# Reading an Interface One Substitution at a Time

The target is a DUF4358 domain-containing protein from Bacillota.

Target sequence: MRQMKKPLAALLASALLLTGCTGGTSSEGSSTASGEESSTVSQAPLTDEDILAEVEPYLEDTVWQDPSAYASMDEFLSANLGLDSTQVAAVTIYMGAPNQNTSFFLMLTPTEEADPEVIREKLENKAEGMVNTAEMGYTQGYAGYKIIENVGRYFLVMQADATDFQELVQLLEGLED

Starting binder sequence: PEEFEKEVELFGEERLFRFEVLKRGDKFRLAEAEDEDGNTSIAEIYNDGDITFFFYNPPLKKQ

In silico complex, binder last:
Amino acid sequence: MRQMKKPLAALLASALLLTGCTGGTSSEGSSTASGEESSTVSQAPLTDEDILAEVEPYLEDTVWQDPSAYASMDEFLSANLGLDSTQVAAVTIYMGAPNQNTSFFLMLTPTEEADPEVIREKLENKAEGMVNTAEMGYTQGYAGYKIIENVGRYFLVMQADATDFQELVQLLEGLED
Amino acid sequence: PEEFEKEVELFGEERLFRFEVLKRGDKFRLAEAEDEDGNTSIAEIYNDGDITFFFYNPPLKKQ
Repeated sequence: MRQMKKPLAALLASALLLTGCTGGTSSEGSSTASGEESSTVSQAPLTDEDILAEVEPYLEDTVWQDPSAYASMDEFLSANLGLDSTQVAAVTIYMGAPNQNTSFFLMLTPTEEADPEVIREKLENKAEGMVNTAEMGYTQGYAGYKIIENVGRYFLVMQADATDFQELVQLLEGLED
Repeated sequence: PEEFEKEVELFGEERLFRFEVLKRGDKFRLAEAEDEDGNTSIAEIYNDGDITFFFYNPPLKKQ
């Protein structure tokens, strides 16, 4: 099977940067490049790495779901979310380990061609599945879940601790690019 | 209880799963899934035939 250059490049860049120690190298070279005029300062676009650094305290005891373990990004998206690369440009999933964890975090950048209603439906389906796993004893119960659309991305977040849940929701809703 | 087998393409190959339906909803059936090697997962089997998996990490794919 010949590789699709576009899906492979988008998947690997997003996934590798978000979980690897190599993220530090790129942030060293690019920080604070344009903050000279405070009254009209243009903010640099938020990267997935920037967002993950902000949410890192809420990812304790979670496992990054590695797309490279799958034969393709389409297979990863289909098996985990029921989506495909015509709708998803980048995705990061951290999931609590079975029988232990209480957290779920998903960050998704849609393609320009994506249908927002399809993405919302599939994220609702994922949230329902995670709740079902808790009801069956695979994880502890969740205080709630929320789908957040902000900074050009979709987020699905779940936490067992109600304070952590509310803090993470507020953090993500407060992001600005 | 409803139980059936189905081949699912995953990790670049067809894998035979045995599903046991645990709950029926309007949009999907909730099932426990087991592959040929005994690895288990939770799955949602949608009315259109789509299947999504939760916590399926067979040893050959360990992170």

Every structure and every outcome below is a computer model's estimate of the interface, not a laboratory measurement.

## F to P at position 11, with F to Y at position 55

The first candidate changed two of the binder's aromatic residues. F11 sat in a loop and F55 in the fifth strand. The starting binder, which served as the first baseline, had no reliably predicted placement on the target, so no contact could be assigned to either side chain.

With both substitutions in place, the binder was predicted to underperform the baseline, which stayed unchanged.

The new model was no clearer about where P11 and Y55 sat. Proline removes an aromatic ring and stiffens the backbone, while tyrosine keeps the ring and adds a polar hydroxyl. Either change could have mattered, but the contacts did not explain the result, and the pair could not be separated.

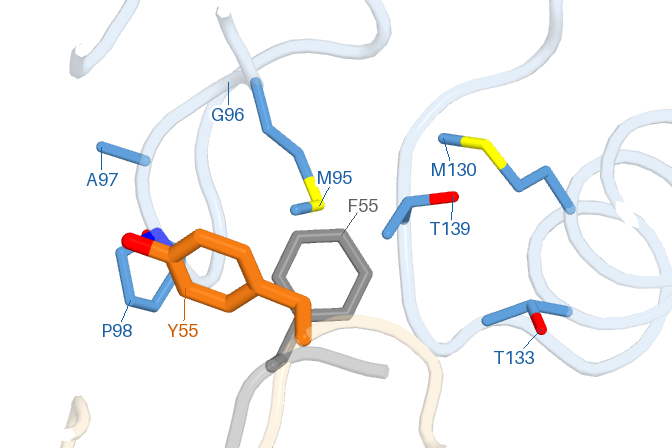
F to Y at position 55, with the old side chain in gray, the new one in orange and target residues including M95, P98, M130 and T133 in blue. Here and below, any dashes link polar atoms that lie close in one sampled model; the text goes by what most predictions agree on, which may be fewer bonds.

## F to V at position 55

The next candidate returned to F55 alone and replaced the aromatic ring with a small, branched aliphatic side chain. As before, the baseline offered no dependable contacts for F55.

Predicted affinity for the F to V variant at position 55 went down, and the baseline was kept.

V55 had no trustworthy placement either. Valine is still hydrophobic but much smaller than phenylalanine, so lost bulk may have contributed. That is an inference from size alone, since no contact supported it.

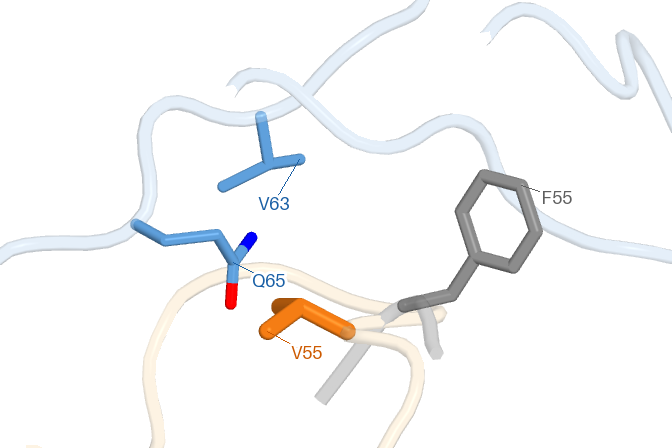
F to V at position 55, with the old binder laid onto the new pose and target residues V63 and Q65 drawn.

## G to L at position 25

G25 lay in a binder loop. Glycine has no side chain beyond a hydrogen, so it had little to offer a neighboring surface, and the baseline model gave no reliable contacts for it. The substitution put a medium-sized hydrophobic side chain there.

With G to L introduced at position 25, binding to the target was predicted to improve by a large margin. This candidate became the new baseline.

L25 now rested against the target's E128 and N132, both in a helix. A likely reason for the gain is that leucine supplied hydrophobic surface where glycine had none. Although E128 and N132 are polar residues, the carbon-rich parts of their side chains can still pack against a leucine.

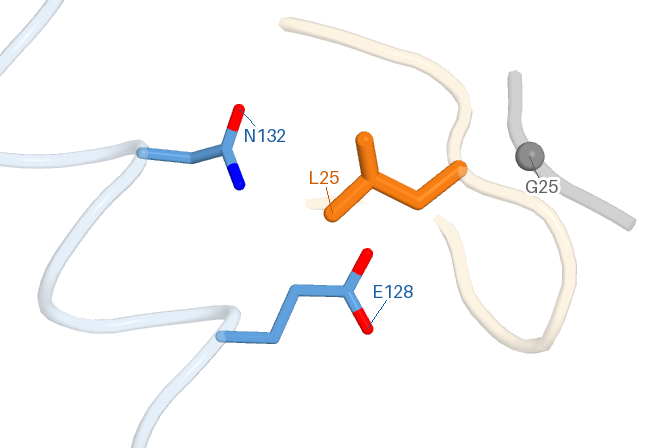
G to L at position 25, shown with target residues E128 and N132.

## F to L at position 54

F54 sat in the fifth strand. In the new baseline it packed against a broad set of target residues: M95, K126, G129, M130 and T133. The substitution exchanged its flat aromatic ring for a smaller aliphatic side chain.

I'd call F to L at position 54 a predicted winner for binding the target, and it was carried forward.

L54 kept its packing on K126, G129 and M130 but no longer reached M95 or T133. The pose shifted as well. The binder's L10 gained a contact with Y70, and its Y56 took up packing on P98 while F55 let go of that same residue. Leucine's smaller size may have allowed a better overall fit, but the contacts at position 54 did not show this directly.

The case is a useful caution: a side chain that touches fewer residues can still belong to a better-ranked design.

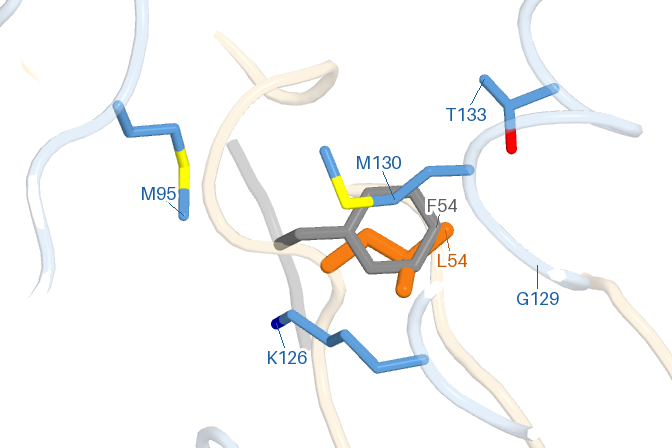
F to L at position 54, shown with target residues M95, K126, G129, M130 and T133.

## L to I at position 30

L30, in the third strand, packed against the target's G129, N132 and M136. Isoleucine has the same number of carbons as leucine and is similarly hydrophobic, but it branches closer to the backbone.

With L to I at position 30, binding came out about equal to the baseline's in the prediction. The baseline kept its leucine.

I30 still packed on N132 and M136, though not on G129. Elsewhere, the pose shifted, L10 gained packing on E75, and Y56 lost P98. The similar size and hydrophobicity of the two side chains probably account for the small effect.

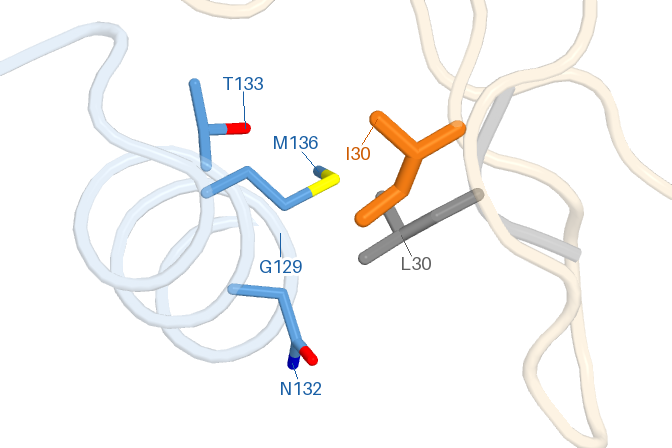
L to I at position 30, shown with target residues G129, N132, T133 and M136.

## L to I at position 30, with E to N at position 44

This candidate paired the same change at L30 with one in the fourth strand. In the baseline, L30 packed on G129, N132 and M136, while E44 made only slight contact with N125, K126 and G129. Asparagine is shorter than glutamate and carries no charge, but it can still hydrogen-bond.

With both substitutions in place, the binder was predicted to match the baseline, which was not replaced.

I30 kept all three of leucine's packing partners. The side chain of N44 formed a hydrogen bond to the backbone of N125. In the shifted pose, L10 gained E75 and P58 gained A69, while Y56 lost P98. A new hydrogen bond therefore did not translate into a predicted gain. One possible reason is that it came at the cost of a negative charge close to the target's positively charged K126.

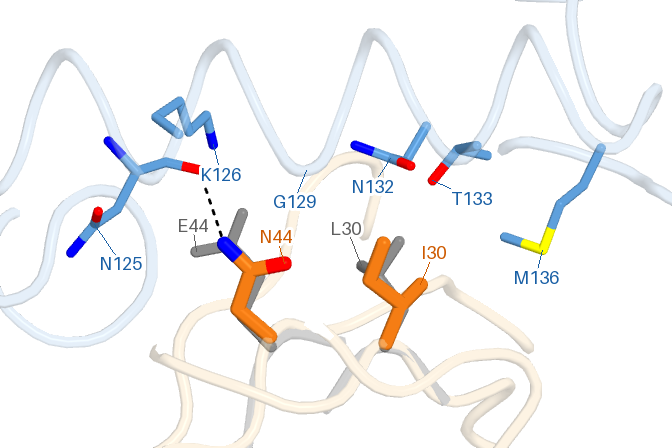
L to I at position 30 with E to N at position 44, shown with target residues including N125, K126, N132 and M136.

## E to K at position 13

E13 sat in the second strand and made no lasting contact with the target. The substitution reversed its charge from negative to positive.

Predicted affinity for the E to K variant at position 13 stayed about the same, so E13 remained in the baseline.

K13 did not reach the target either. The pose shifted slightly in its choice of partners, with F55 gaining P98 and Y56 losing it. The simplest inference is that a side chain without target contacts has little direct influence on binding, even when its charge is reversed.

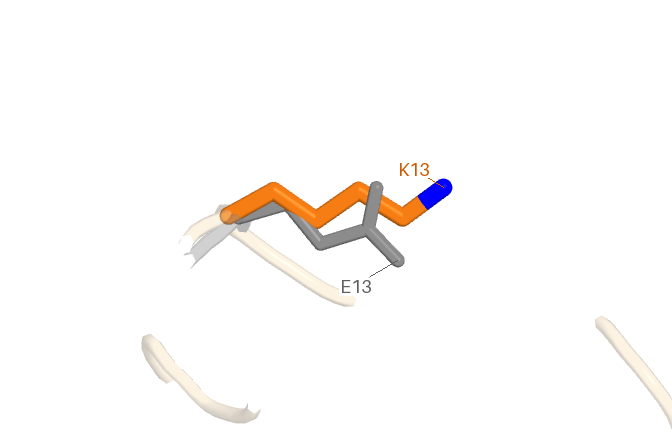
E to K at position 13, where no target residue is close enough to be drawn.

## L to T at position 30

Position 30 came up again, this time with a shorter and more polar side chain. The baseline's L30 still packed on G129, N132 and M136.

With L to T introduced at position 30, binding to the target was predicted to weaken severely. The baseline retained L30.

T30 only grazed N132 and M136. The losses also spread beyond this position: K23 gave up N132, L25 gave up E128, and Y56 gave up P98. Threonine is smaller and more polar than leucine, so it probably could not supply the same hydrophobic packing. Isoleucine, which kept both bulk and hydrophobicity, had been tolerated here.

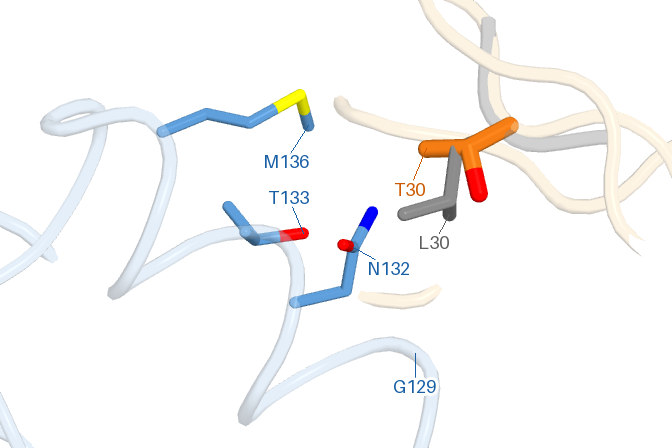
L to T at position 30, shown with target residues G129, N132, T133 and M136.

## F to E at position 11, with L to N at position 22

Both substitutions replaced hydrophobic side chains with polar ones. F11 packed on the target's Y70, and its backbone hydrogen-bonded to E75. L22, in the second strand, packed on M136 and Y138.

I'd call the pair a clear predicted loser for binding the target. Neither change was carried forward.

E11 kept the backbone hydrogen bond to E75 but lost the packing on Y70. N22 held on to M136 but lost Y138. K23 gained a salt bridge with E135, which did not rescue the candidate. Lost hydrophobic packing is a plausible cause, but the two changes were made together, so the damage cannot be assigned to either one.

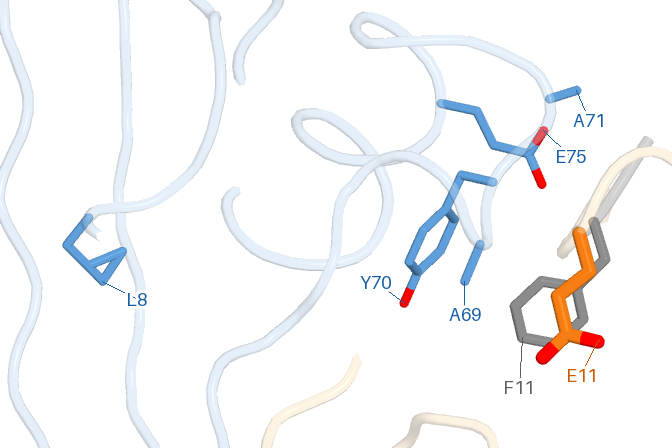
F to E at position 11, shown with target residues L8, A69, Y70, A71 and E75.

## T to V at position 40, with P to V at position 58

T40 lay in the fourth strand and P58 in a loop near the binder's C-terminal end. Neither had a stable contact with the target in the baseline. Both became valine, a compact hydrophobic residue.

With the two substitutions together, binding came out stronger than the baseline's in the prediction. The pair became part of the new baseline.

V40 still made no target contact, whereas V58 packed on P98. The pose shifted: F11 gained A69, the backbone of P59 hydrogen-bonded to N99, and K62 gained Y138, while Y56 lost P98. Hydrophobic contact between V58 and P98 may have helped, but the two valines were never tested apart, so the credit stays shared.

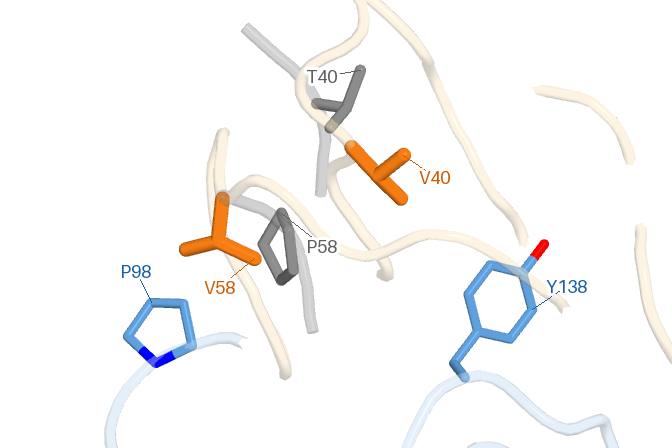
P to V at position 58 with T to V at position 40, shown with target residues P98 and Y138.

## L to P at position 25

L25 packed on E128 and N132 in the baseline. Proline is also nonpolar, but it is more compact, and its ring restricts the backbone.

With L to P at position 25 in place, the binder was predicted to underperform the baseline, so L25 stayed.

P25 made only faint contact with E128 and N132. Two polar interactions appeared elsewhere: a salt bridge from K23 to E135, and a hydrogen bond from the side chain of E44 to the backbone of G129. They did not offset the decline. The likely reason is that proline's smaller side chain could not replace leucine's packing.

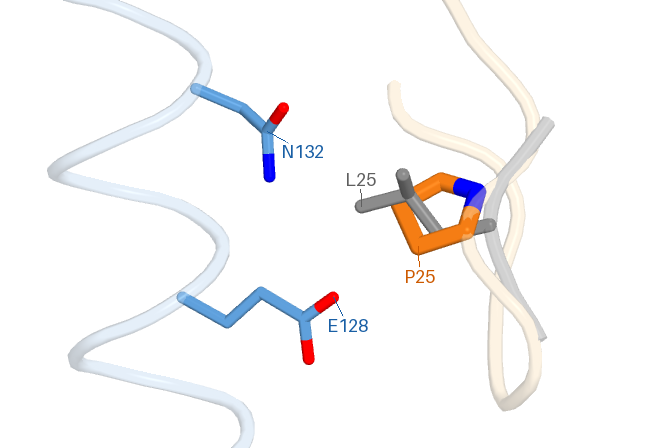
L to P at position 25, shown with target residues E128 and N132.

## L to M at position 30, with K to W at position 62

In this baseline, L30 packed on N132. K62, in the C-terminal loop, packed on M136 and Y138. One substitution introduced a longer, flexible hydrophobic side chain, and the other replaced a charged residue with a large aromatic one.

Predicted affinity for the double variant went down, and both original residues were kept.

M30 packed on more of the target than L30 had, touching G129, N132, T133 and M136. W62 left M136 and Y138 for P98 and N99. Two backbone interactions disappeared, one from P59 to N99 and one between Q63 and G137. Tryptophan's bulk may have disturbed the loop, but the pair does not show which substitution was responsible.

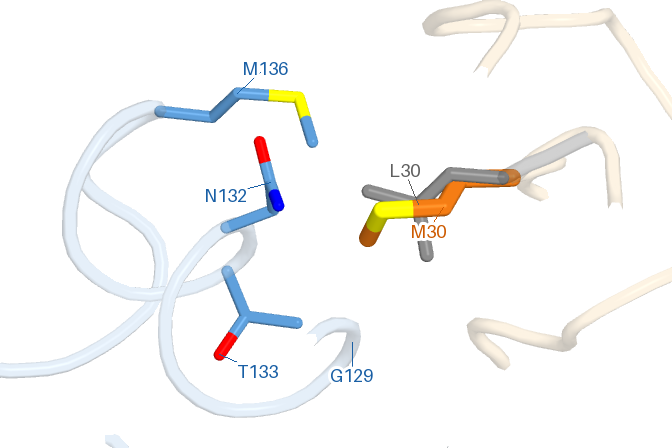
L to M at position 30, shown with target residues G129, N132, T133 and M136.

## F to L at position 28

F28 sat in a loop and packed on the target's N125, E128 and G129. The substitution kept a hydrophobic side chain but removed the aromatic ring.

With F to L introduced at position 28, binding to the target was predicted to weaken greatly. The baseline kept F28.

L28 had only slight contact with N125. L25 also lost E128, and the backbone interactions of P59 with N99 and Q63 with G137 were gone. V58 gained A97, which was not enough to compensate. The probable reason is that leucine lacked the size and flat aromatic surface that phenylalanine used here.

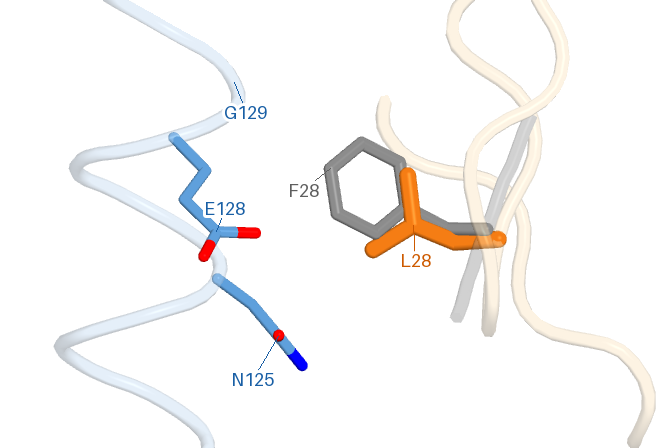
F to L at position 28, shown with target residues N125, E128 and G129.

## L to A at position 10

L10, in the first strand, packed on the target's Y70. Alanine is nonpolar too, but it has only a single methyl group as its side chain.

I'd call L to A at position 10 a predicted loser for binding the target. L10 was retained.

A10 lost Y70 and made only marginal contact with E75. The neighboring E9 began packing on E75, and the backbone hydrogen bond between Q63 and G137 disappeared. Alanine was probably too small to maintain the hydrophobic contact with Y70.

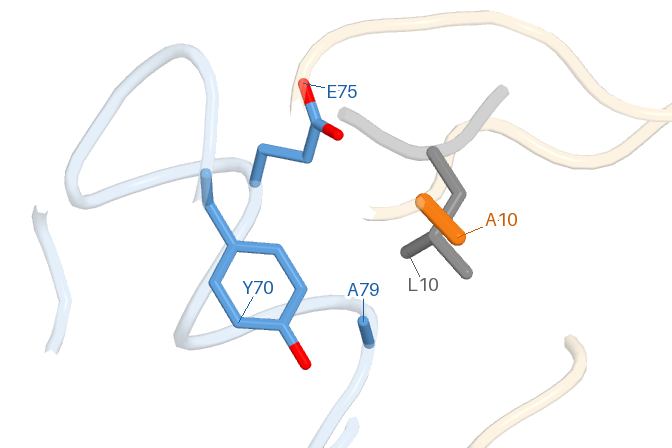
L to A at position 10, shown with target residues Y70, E75 and A79.

## K to E at position 61

K61, in the C-terminal loop, made only slight contact with G137 and Y138. The substitution reversed its charge.

With K to E at position 61, binding came out about equal to the baseline's in the prediction, and K61 was kept.

E61 remained a marginal participant, lightly touching N99, G137 and Y138. Its weak involvement before and after probably explains why the charge made little difference.

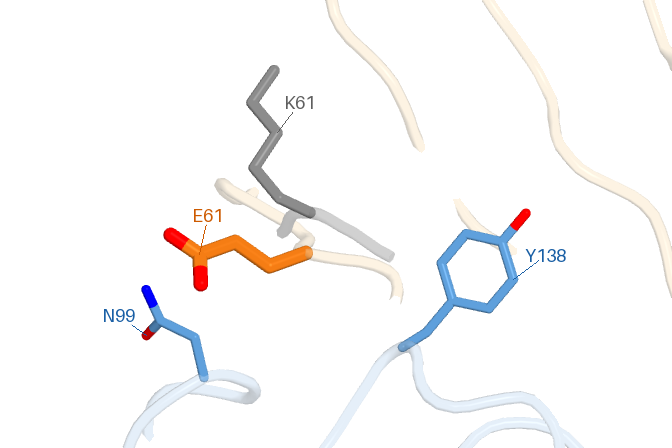
K to E at position 61, shown with target residues N99 and Y138.

## Q to R at position 63

Q63 was the binder's last residue. Its backbone shared a hydrogen bond with the backbone of G137. Arginine brought a longer, positively charged side chain.

With Q to R at position 63 in place, the binder was predicted to match the baseline, which was left unchanged.

R63 had no lasting target contact, and P59 lost its backbone hydrogen bond to N99. L30 gained packing on G129. The predicted tie suggests that these two terminal backbone interactions were not essential in this setting.

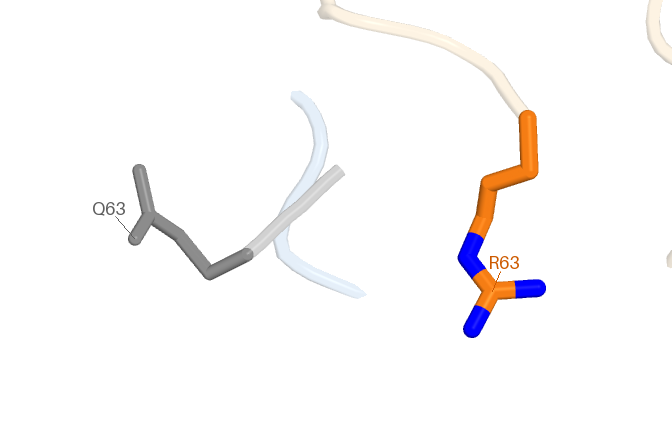
Q to R at position 63, with the old binder laid onto the new pose and no target residue close enough to be drawn.

## The overall best design

The best design carried G to L at position 25, F to L at position 54, T to V at position 40 and P to V at position 58. It was predicted to be far better than the starting binder, and its modelled interface was confident.

Final binder sequence: PEEFEKEVELFGEERLFRFEVLKRLDKFRLAEAEDEDGNVSIAEIYNDGDITFLFYNVPLKKQ

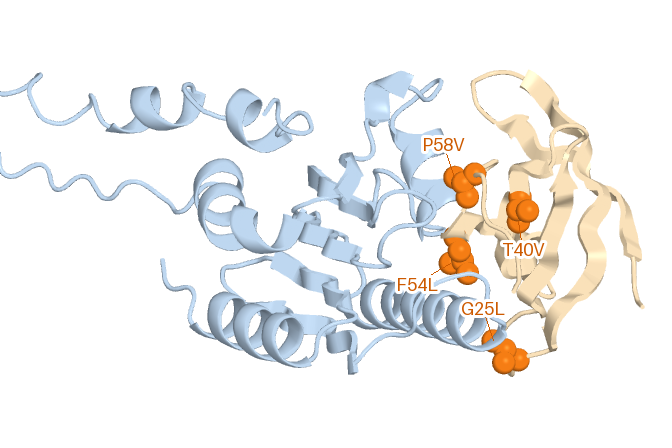
The whole final complex, with the target in pale blue, the binder in pale orange and the side chains that differ from the start as orange spheres.

## What this target wants from a binder

The predictions favor a hydrophobic core to the interface, placed against the target's helical stretch from N125 to M136. Position 25 needs a side chain with real bulk: leucine was strongly favored over glycine, and proline fell short. Position 28 favors phenylalanine, since even leucine was a severe loss. Position 30 favors leucine or isoleucine and disfavors threonine. Methionine remains unresolved there because it was tested only alongside tryptophan at position 62.

Leucine is favored over phenylalanine at position 54, against K126, G129 and M130. At position 55, phenylalanine is the safer choice: valine was worse alone, while tyrosine was worse only in combination with another change. In the final model, F55 packed on M95, T133 and T139.

At the edge near Y70, position 10 favors leucine over alanine. Keeping F11 and L22 hydrophobic is also sensible, although their polar replacements were tested only together. Near P98, valine at position 58 is promising, with its credit still shared with valine at position 40.

Polar contacts look like supporting features. The final model included a salt bridge from K27 to E121 and side-chain partners for K23, E32 and Y46, but none of those positions was tested by substitution. New salt bridges or hydrogen bonds elsewhere did not make up for lost packing. Positions 13, 61 and 63 tolerated the single changes tried, so they appear to be freer places to adjust.

The main things to avoid are shrinking or polarizing the central hydrophobic side chains, and judging a candidate by how many residues it touches.